# Shaping a nanobody against a halobacterial output domain

The surface this nanobody covers has two neighbouring parts: a helix rich in aliphatic side chains, and a region of strands and loops offering aromatic rings, charged groups and backbone available for hydrogen bonding. It belongs to a halobacterial output domain-containing protein from an Actinomycetes bacterium.

Target sequence: MTEAREARLAHNESVFRTVNESINGIAIALGGDQPYEFICECSTSDCFERLVLTLAEYEHVRADGAYFLLAAGHEDIEVELVVETHDAYVIVEKDGVAGLAAHDADPRA

Starting nanobody (VHH): QVQLQESGGGLVQPGGSLRLSCAASGTIHGLEFAGWYRQAPGKERELVASILGESGTAYAESVEGRFTISRDNVKNTLYLQMNSLKPEDTAMYYCRDYITNSWGQGTQVTVSS

Structure prediction before any mutation:
Amino acid sequence: MTEAREARLAHNESVFRTVNESINGIAIALGGDQPYEFICECSTSDCFERLVLTLAEYEHVRADGAYFLLAAGHEDIEVELVVETHDAYVIVEKDGVAGLAAHDADPRA
Amino acid sequence: QVQLQESGGGLVQPGGSLRLSCAASGTIHGLEFAGWYRQAPGKERELVASILGESGTAYAESVEGRFTISRDNVKNTLYLQMNSLKPEDTAMYYCRDYITNSWGQGTQVTVSS
């Protein structure tokens, strides 16, 4: 994978997370407990998969560390850990704190 | 790249109406998540109204009940219907596409007797 490709993938993830933070900020002004549409945060630049979450569900994705919101099946299991599975979406962790904790506690050591 | 073009601004008397339009080109999903912002001289740009896909619309408290945001999916155009205009609504109005973080050049609205 070239440096240009890696930078483009990192940029794409940053863009979609930023879009979702903007959606969240505006949706807070609307209020209520109805669900809102958010955008899949996978690294594919032309992914516009819509994910329906309440504000509480979205805040759960953001409040529990460096989690990412992806459409179900858009995760790359080679570099991402699925933390939660829901019908239409998954929550993944790229910098796996849980993976690091499991490694540190590895029983085969 | 997304290009946004606002139109429909002008001079209107208090109590009058204007309809702003924002046309998007160069996009597959333009203006599905979008909003109108305004900036009066010497003030910061502020959110006026937003549309969040199928999720709904949001309005600044100062315009609620008077302004209506809408979108024409066929024309890929965002609208702001502005009724019961007041002098404090005088500003440059901008549309913004949230997906691409793109802004138009703005259209001037002046409410004066």
């Amino acid at each position: 994978m070239t440096e240009a490709r890696e930078a483009r993938l990192a940029h794409n993830e940053s863009v979609f997370r930023t879009v979702n933070e903007s959606i969240n900020g505006i949706a807070i002004a609307l209020g209520g407990d109805q669900p809102y549409e958010f955008i899949c945060e996978c690294s594919t630049s032309d992914c516009f998969e819509r994910l329906v979450l309440t504000l509480a569900e979205y805040e759960h994705v953001r409040a529990d560390g460096a989690y990412f919101l992806l459409a179900a099946g858009h995760e790359d299991i080679e570099v991402e850990l699925v933390v939660e599975t829901h019908d239409a979406y998954v929550i993944v962790e790229k910098d796996g704190v849980a993976g690091l904790a499991a490694h540190d506690a590895d029983p085969r050591a | 790249q997304v290009q946004l073009q606002e139109s429909g601004g002008g001079l209107v008397q208090p109590g009058g109406s204007l309809r702003l339009s924002c046309a998007a080109s160069g996009t597959i999903h333009g203006l599905e998540f979008a909003g109108w912002y305004r900036q009066a001289p010497g003030k910061e740009r502020e959110l006026v109204a937003s549309i969040l896909g199928e999720s709904g619309t949001a309005y600044a408290e100062s315009v609620e009940g008077r302004f209506t945001i809408s979108r024409d999916n066929v024309k890929n155009t965002l609208y702001l219907q502005m009724n019961s205009l007041k002098p404090e609504d005088t500003a440059m109005y901008y549309c913004r596409d949230y997906i691409t973080n793109s802004w138009g050049q703005g259209t001037q609205v002046t409410v004066s007797s």

Residues are numbered sequentially along each chain, not by an antibody scheme. All structures and outcomes here are computed predictions, untested by experiment.

In the binder's CDR1 loop, His29 rests on target Phe48, Glu32 pairs with target Arg50, and Phe33 spans helix and strands. CDR2 meets target Ile26, Ala27, Leu30, Tyr36 and Glu37, while CDR3 reaches target Ile26, Ile39 and Phe48. Each mutant is built from and compared with the current lead, the best design so far, initially the starting nanobody.

## 1. H29S+S55G

Problem: Does H29S+S55G favour or disfavour predicted binding?

Solution: It is predicted to disfavour binding strongly. In the current lead, His29 contacts target Phe48, while Ser55 lies against target Tyr36 and hydrogen-bonds to the Glu37 backbone. Both mutations trim side chains, plausibly removing support from two loops at once, but the mutant has no reliable pose to confirm this.

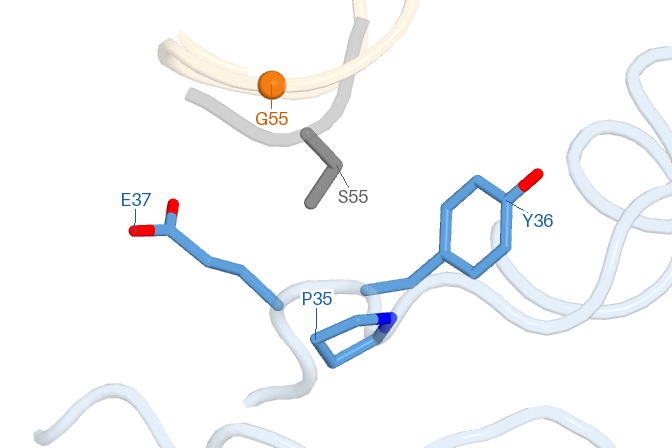
S55G overlaid on the lead's pose near target Pro35, Tyr36 and Glu37, with the old side chain gray, the new orange and target residues blue. These views use one predicted model apiece and draw its polar contacts as dashes; the text goes by what most predictions agree on, which may be fewer bonds.

## 2. H29Y+S55D+G56T

Problem: Is H29Y+S55D+G56T tolerated without loss of predicted affinity?

Solution: No, predicted affinity falls sharply. Binder Asp55 would bring a negative charge near target Glu37, Thr56 adds branching where glycine grazed target Leu30, and Tyr29 enlarges the ring beside target Phe48. Repulsion or crowding could contribute, though the new contacts are uncertain.

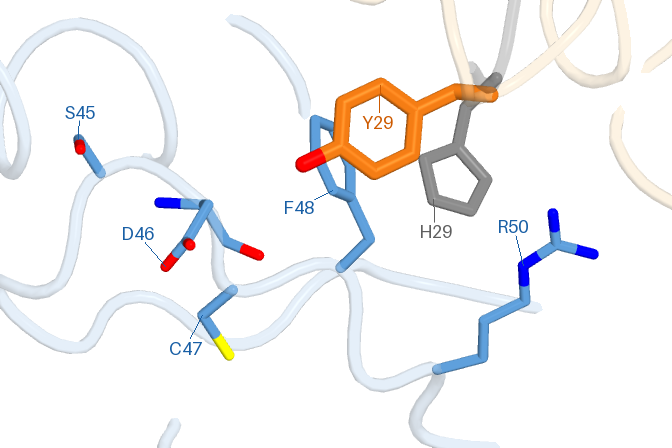
H29Y overlaid on the lead's pose near target Asp46, Phe48 and Arg50.

## 3. G53A+A58T

Problem: Compared with the current lead, does G53A+A58T improve predicted binding?

Solution: No, modelled binding declines greatly. Binder Gly53 only brushes target Glu37, and binder Ala58 sits on target Leu30. The additions are small, yet no dependable pose emerges. Glycine may permit a backbone shape that CDR2 needs, but the contacts alone do not explain the loss.

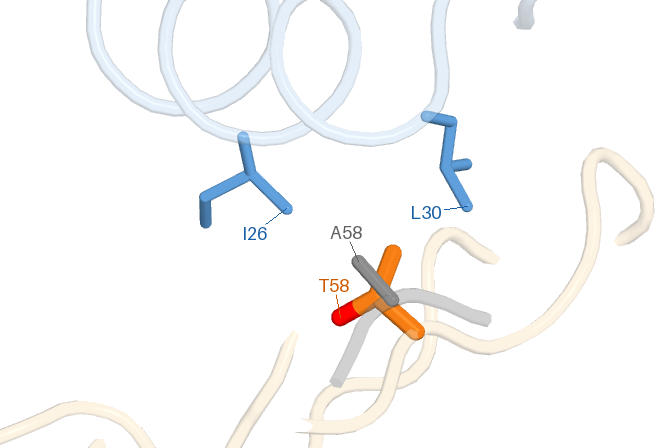
A58T beside target Ile26 and Leu30.

## 4. S55G+A58S

Problem: Does S55G+A58S affect how the binder is expected to bind?

Solution: It seems to: predicted binding weakens greatly. Binder position 55 loses the hydroxyl that bonds to the target's Glu37 backbone, while position 58 gains one beside the target's nonpolar Leu30. Either could be costly, and the mutant cannot be placed with confidence.

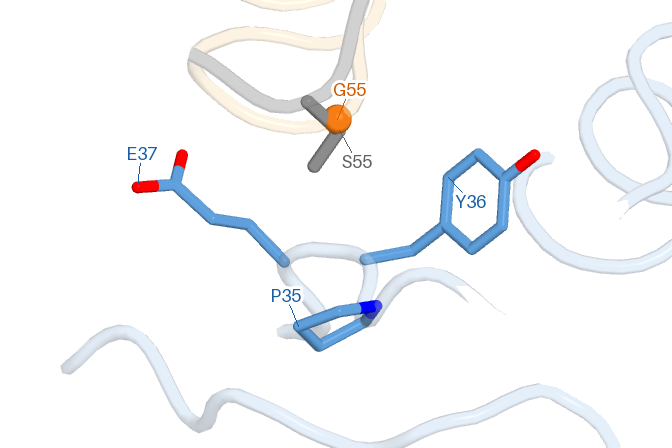
S55G overlaid on the lead's pose beside target Tyr36 and Glu37.

## 5. S50W+I99L

Problem: Is S50W+I99L predicted to bind more tightly or more loosely than the current lead?

Solution: Far more loosely, in the prediction. Binder Ser50 lies against target Ile26, where tryptophan may be too bulky. Binder Ile99 contacts target Ile39 and Phe48, and leucine keeps its greasy character but moves the branch point. Without a trustworthy pose, crowding remains an inference.

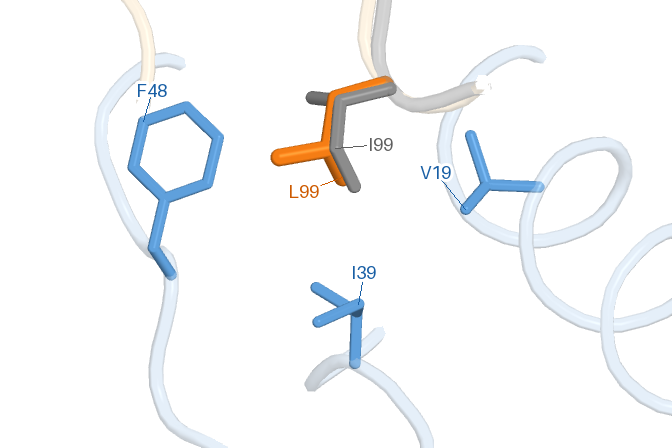
I99L overlaid on the lead's pose near target Val19, Ile39 and Phe48.

## 6. H29Y+F33L+S50K

Problem: Does H29Y+F33L+S50K favour or disfavour modelled binding?

Solution: It heavily disfavours modelled binding. Binder Phe33 touches target Ile23, Glu37, Ile39 and Arg50, a spread that leucine may fail to cover. Binder Lys50 would put a charge by target Ile26, and Tyr29 alters the ring facing target Phe48. No clear binding arrangement emerges.

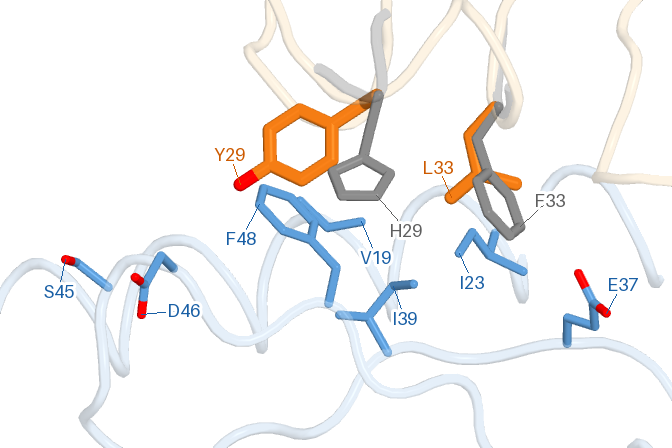
F33L+H29Y overlaid on the lead's pose near target Ile23, Glu37, Ile39 and Phe48.

## 7. G53K+I99Y

Problem: Can the binder take G53K+I99Y without losing predicted affinity?

Solution: No, much of its predicted affinity is lost. Lysine at binder position 53 might seem a partner for nearby target Glu37, but no convincing pose supports that pairing. Replacing glycine may strain the loop, and tyrosine may fit poorly where isoleucine met target Ile39 and Phe48.

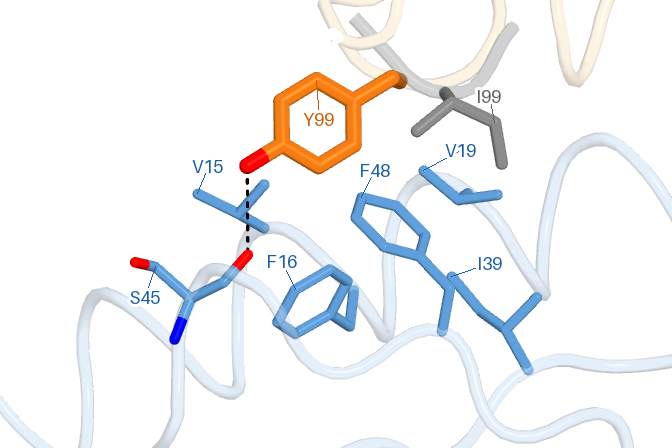
I99Y near target Val19, Ile39 and Phe48.

## 8. S50D+G56H

Problem: Does S50D+G56H improve on the current lead's computed binding?

Solution: No, computed binding declines steeply. Binder Asp50 would hold a carboxylate against target Ile26, which cannot compensate it for lost water. Binder His56 adds a ring where glycine skimmed target Leu30. Both are plausible liabilities, although the mutant's placement is unresolved.

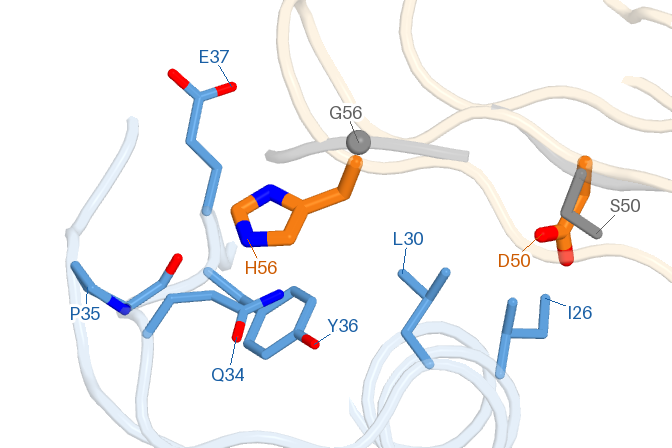
S50D+G56H overlaid on the lead's pose near target Ile26, Leu30 and Tyr36.

## 9. E32D+F33K+T57D

Problem: Does E32D+F33K+T57D make a difference to predicted binding?

Solution: It appears to: predicted binding is far weaker. Binder Asp32 shortens the side chain that reaches target Arg50, Lys33 replaces a central aromatic ring with a flexible cation, and Asp57 adds charge near target Leu30. Losing the ring is a reasonable suspect, but the pose is uncertain and no mutation is isolated.

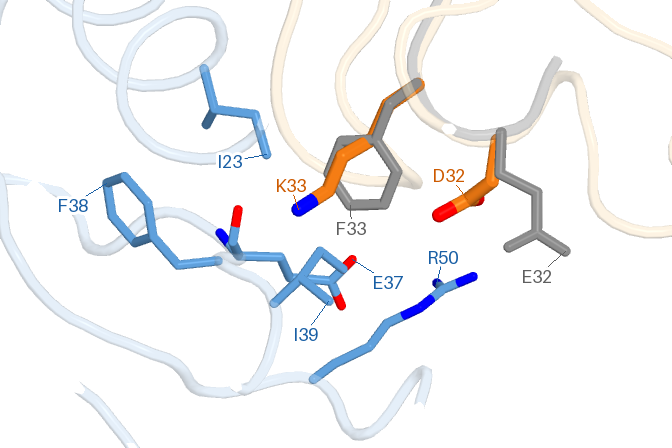
F33K+E32D overlaid on the lead's pose near target Ile23, Glu37, Ile39 and Arg50.

## 10. H29Y+S55D+Y98F

Problem: Would you expect H29Y+S55D+Y98F to bind more tightly or more loosely than the current lead?

Solution: It is expected to bind much more loosely. Binder Tyr98 leans on target Ile26, and phenylalanine removes only its hydroxyl. The other mutations, facing target Phe48 and Glu37, also occur in mutant 2, which likewise lacks a credible pose. Suspicion falls on that shared pair, without clearing Y98F.

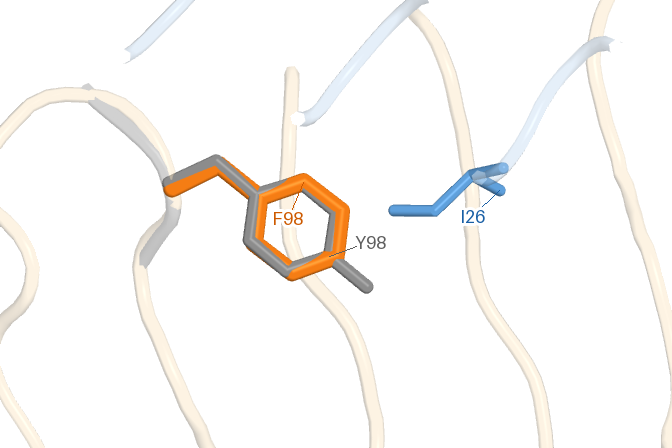
Y98F overlaid on the lead's pose beside target Ile26.

## 11. S55I+G56S

Problem: Does S55I+G56S favour or disfavour predicted binding?

Solution: It favours predicted binding, and this mutant replaces the starting design as the current lead. Binder Ile55 keeps serine's contact with target Tyr36, adds packing against Glu37, and hydrogen-bonds to that residue through its own backbone. Binder Ser56 now meets target Tyr36 too, although binder Glu54 stops packing against target Glu37. The Ser55 hydroxyl is therefore dispensable here, and fuller coverage of the strand may explain the pair's gain.

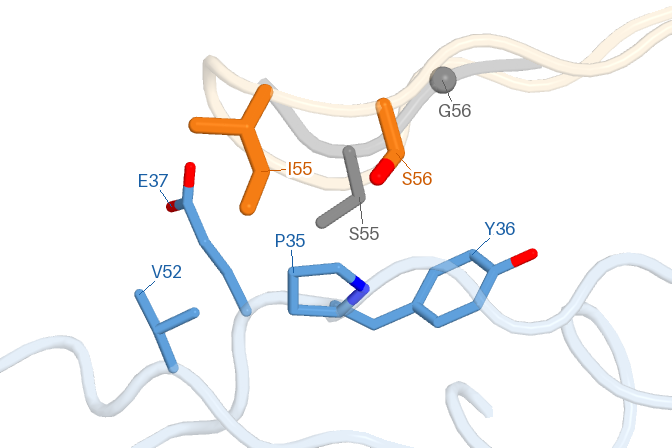
S55I+G56S beside target Pro35, Tyr36, Glu37 and Val52.

## 12. H29D+I55G

Problem: Is H29D+I55G tolerated without loss of modelled affinity?

Solution: No, modelled affinity drops a long way. Binder Gly55 has no side chain to lay against target Tyr36 and Glu37, and Asp29 offers target Phe48 a charge in place of a ring. As in mutant 1, losing packing at both positions may be why no firm pose results.

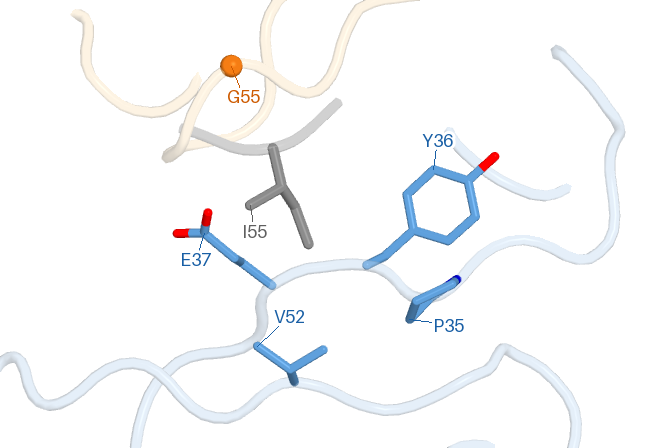
I55G overlaid on the lead's pose near target Tyr36, Glu37 and Val52.

## 13. E32F+F33Y+A58F

Problem: Compared with the current lead, does E32F+F33Y+A58F improve predicted binding?

Solution: No, predicted binding is on a par, so the current lead stays. Binder Phe32 trades the salt bridge with target Arg50 for contact with Phe48. Binder Tyr33 keeps target Ile23, Glu37 and Ile39, exchanges Arg50 for Phe48, and hydrogen-bonds to the Glu37 backbone. Binder Phe58 reaches target Ala29 as well as Leu30.

Elsewhere, binder Ile99 gains target Val19, while binder Ile55 loses target Tyr36. Gains and losses seem to cancel.

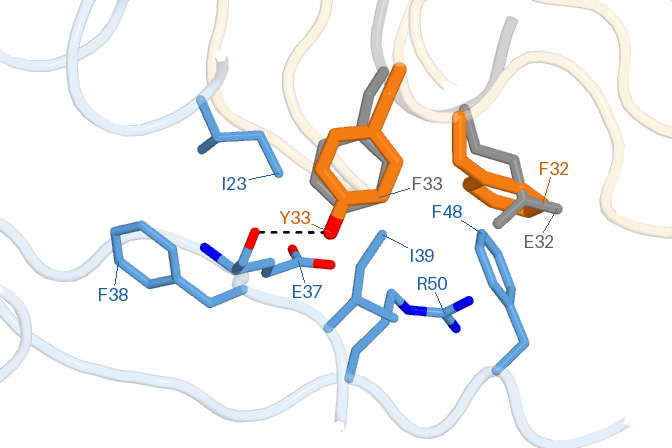
F33Y+E32F among target Ile23, Glu37, Ile39, Phe48 and Arg50.

## 14. S50R+I55F

Problem: Does S50R+I55F affect computed binding?

Solution: It seems to: computed binding weakens severely. In the current lead, Ser50 only grazes target Ile26 and Leu30, but a long, charged arginine need not suit that nonpolar spot. Binder Phe55 may also be too broad for isoleucine's place against target Tyr36 and Glu37. The pose is too uncertain to tell.

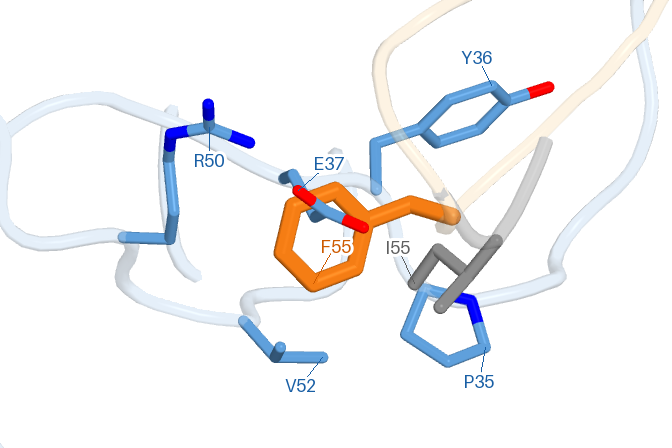
I55F overlaid on the lead's pose near target Tyr36, Glu37, Arg50 and Val52.

## 15. L52F+I55L+Y59H

Problem: Is L52F+I55L+Y59H predicted to bind more tightly or more loosely than the current lead?

Solution: More tightly, by prediction, and it becomes the current lead. Binder Phe52 retains leucine's contacts with target Ile26, Ala27 and Tyr36 and extends to Ile23 and Leu30. Binder Leu55 keeps its packing and backbone hydrogen bond with target Glu37 but moves from target Tyr36 to Val52. Binder Ser56 also leaves target Tyr36, and His59, like the tyrosine before it, hardly reaches target Leu30. Wider hydrophobic contact may explain the gain, which belongs to the set as a whole.

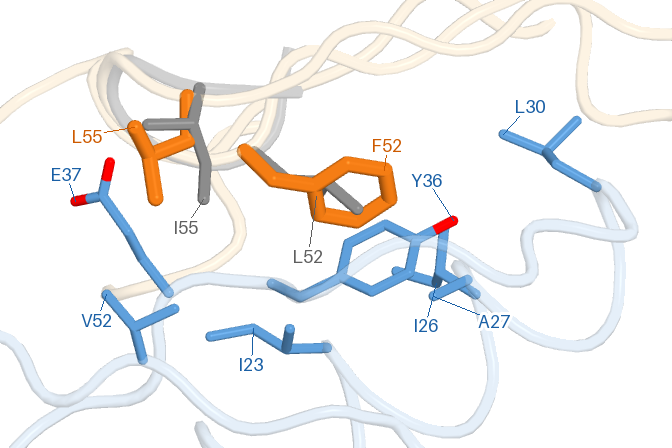
L52F+I55L among target Ile23, Ile26, Leu30, Tyr36, Glu37 and Val52.

## 16. F52L+H59Y

Problem: Does F52L+H59Y favour or disfavour modelled binding?

Solution: It disfavours modelled binding, and neither reversion is kept. Binder Leu52 gives up target Ile23 and Leu30, and Tyr59 makes no lasting contact, although binder Ser56 regains target Tyr36. Reduced helix coverage could contribute, but this pair cannot separate it from an effect at position 59.

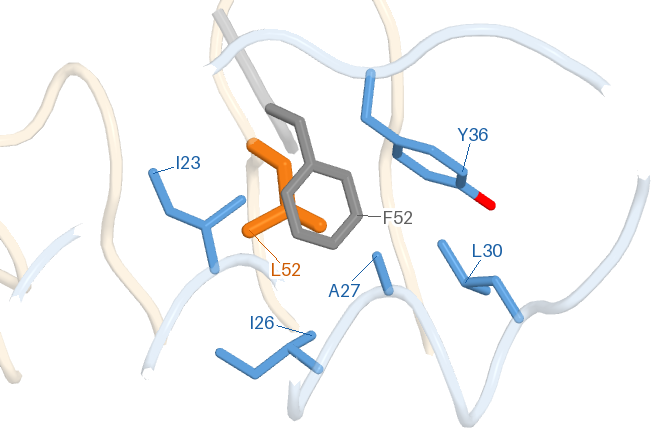
F52L beside target Ile23, Ile26, Ala27, Leu30 and Tyr36.

## 17. E32K+T57V

Problem: Is E32K+T57V tolerated without loss of predicted affinity?

Solution: No, predicted affinity falls, and the current lead stays. Binder Lys32 puts a positive charge near target Arg50, where glutamate formed a salt bridge. Binder Val57, like threonine, merely brushes target Gln34. Binder Ser56 gains contact with target Tyr36 and a hydrogen bond to the Pro35 backbone, but repulsion probably outweighs these.

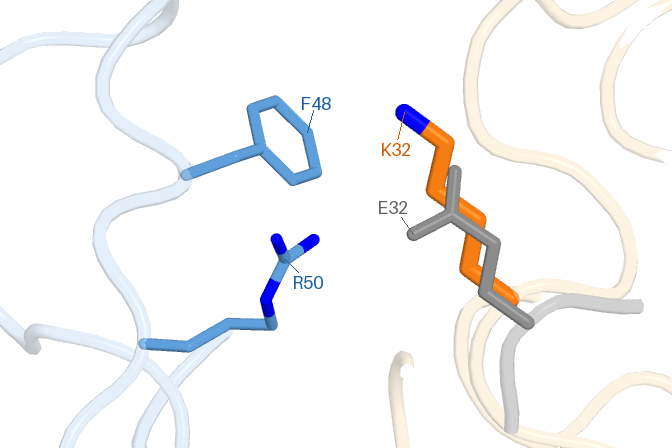
E32K near target Phe48 and Arg50.

## 18. F52L+A58P

Problem: Compared with the current lead, does F52L+A58P improve predicted binding?

Solution: Yes, predicted binding improves, and both mutations are kept. Binder Leu52 again loses target Ile23 and Leu30 while binder Ser56 regains target Tyr36. Binder Pro58 sits on target Leu30, as alanine did.

These contacts do not readily explain the gain. Proline restricts the backbone and may hold this stretch in a suitable shape. Mutant 16 shares F52L yet fares worse, so the residues at binder positions 58 and 59 appear to matter.

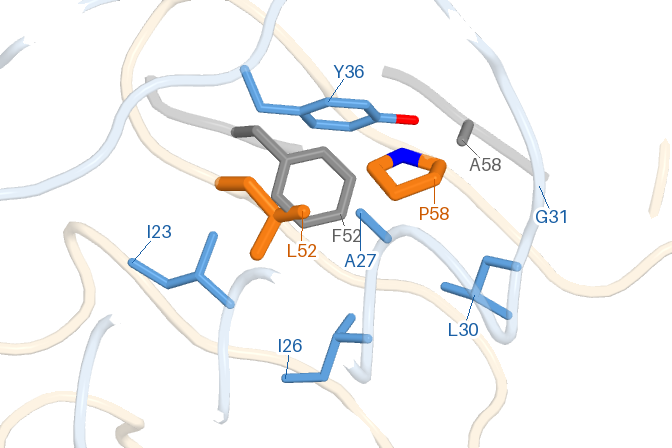
F52L+A58P beside target Ile23, Ile26, Ala27, Leu30 and Tyr36.

## The resulting design and what the target wants

Mutant 18 is the best design overall. It carries S55L+G56S+A58P+Y59H relative to the start and is predicted to bind far better, with a confidently modelled interface.

Final sequence: QVQLQESGGGLVQPGGSLRLSCAASGTIHGLEFAGWYRQAPGKERELVASILGELSTPHAESVEGRFTISRDNVKNTLYLQMNSLKPEDTAMYYCRDYITNSWGQGTQVTVSS

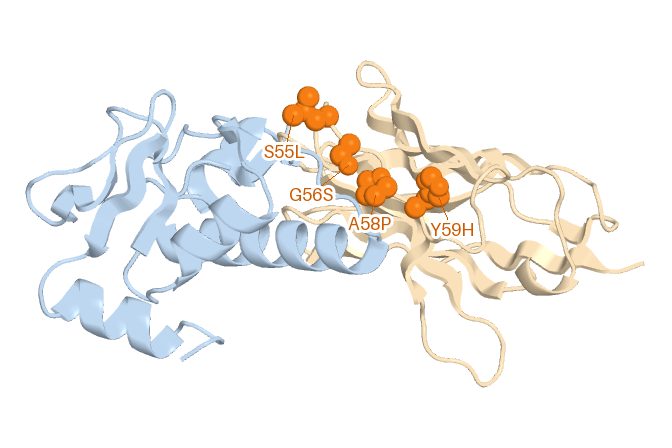
The whole final complex, with the target pale blue, the binder pale orange and side chains that differ from the start as orange spheres.

Because every mutant combines mutations, preferences at single positions are inferences. Over the target helix, the predictions favour nonpolar cover of Ile26, Ala27 and Leu30, supplied by binder Leu52, Pro58, Tyr98 and framework Leu47. Phenylalanine also serves at binder position 52, although its extra contacts are not essential.

Along the target strand, they favour leucine or isoleucine at binder position 55, with backbone hydrogen bonds from positions 54 and 55 to target Glu37. A small, polar Ser56 completes this edge, touching target Tyr36 and hydrogen-bonding to Gln34.

Between helix and strands, they favour an aromatic residue at binder position 33, with His29 and Ile99 retained against target Phe48. Binder Glu32 complements target Arg50, and its replacement breaks even only in a mutant that adds aromatic contacts.

The predictions argue against large or charged residues at binder position 50, a positive charge at 32, loss of the ring at 33, replacement of Gly53, and glycine, aspartate or phenylalanine at 55. Overall, they favour well-fitted hydrophobic side chains supported by backbone hydrogen bonds and a complementary charge.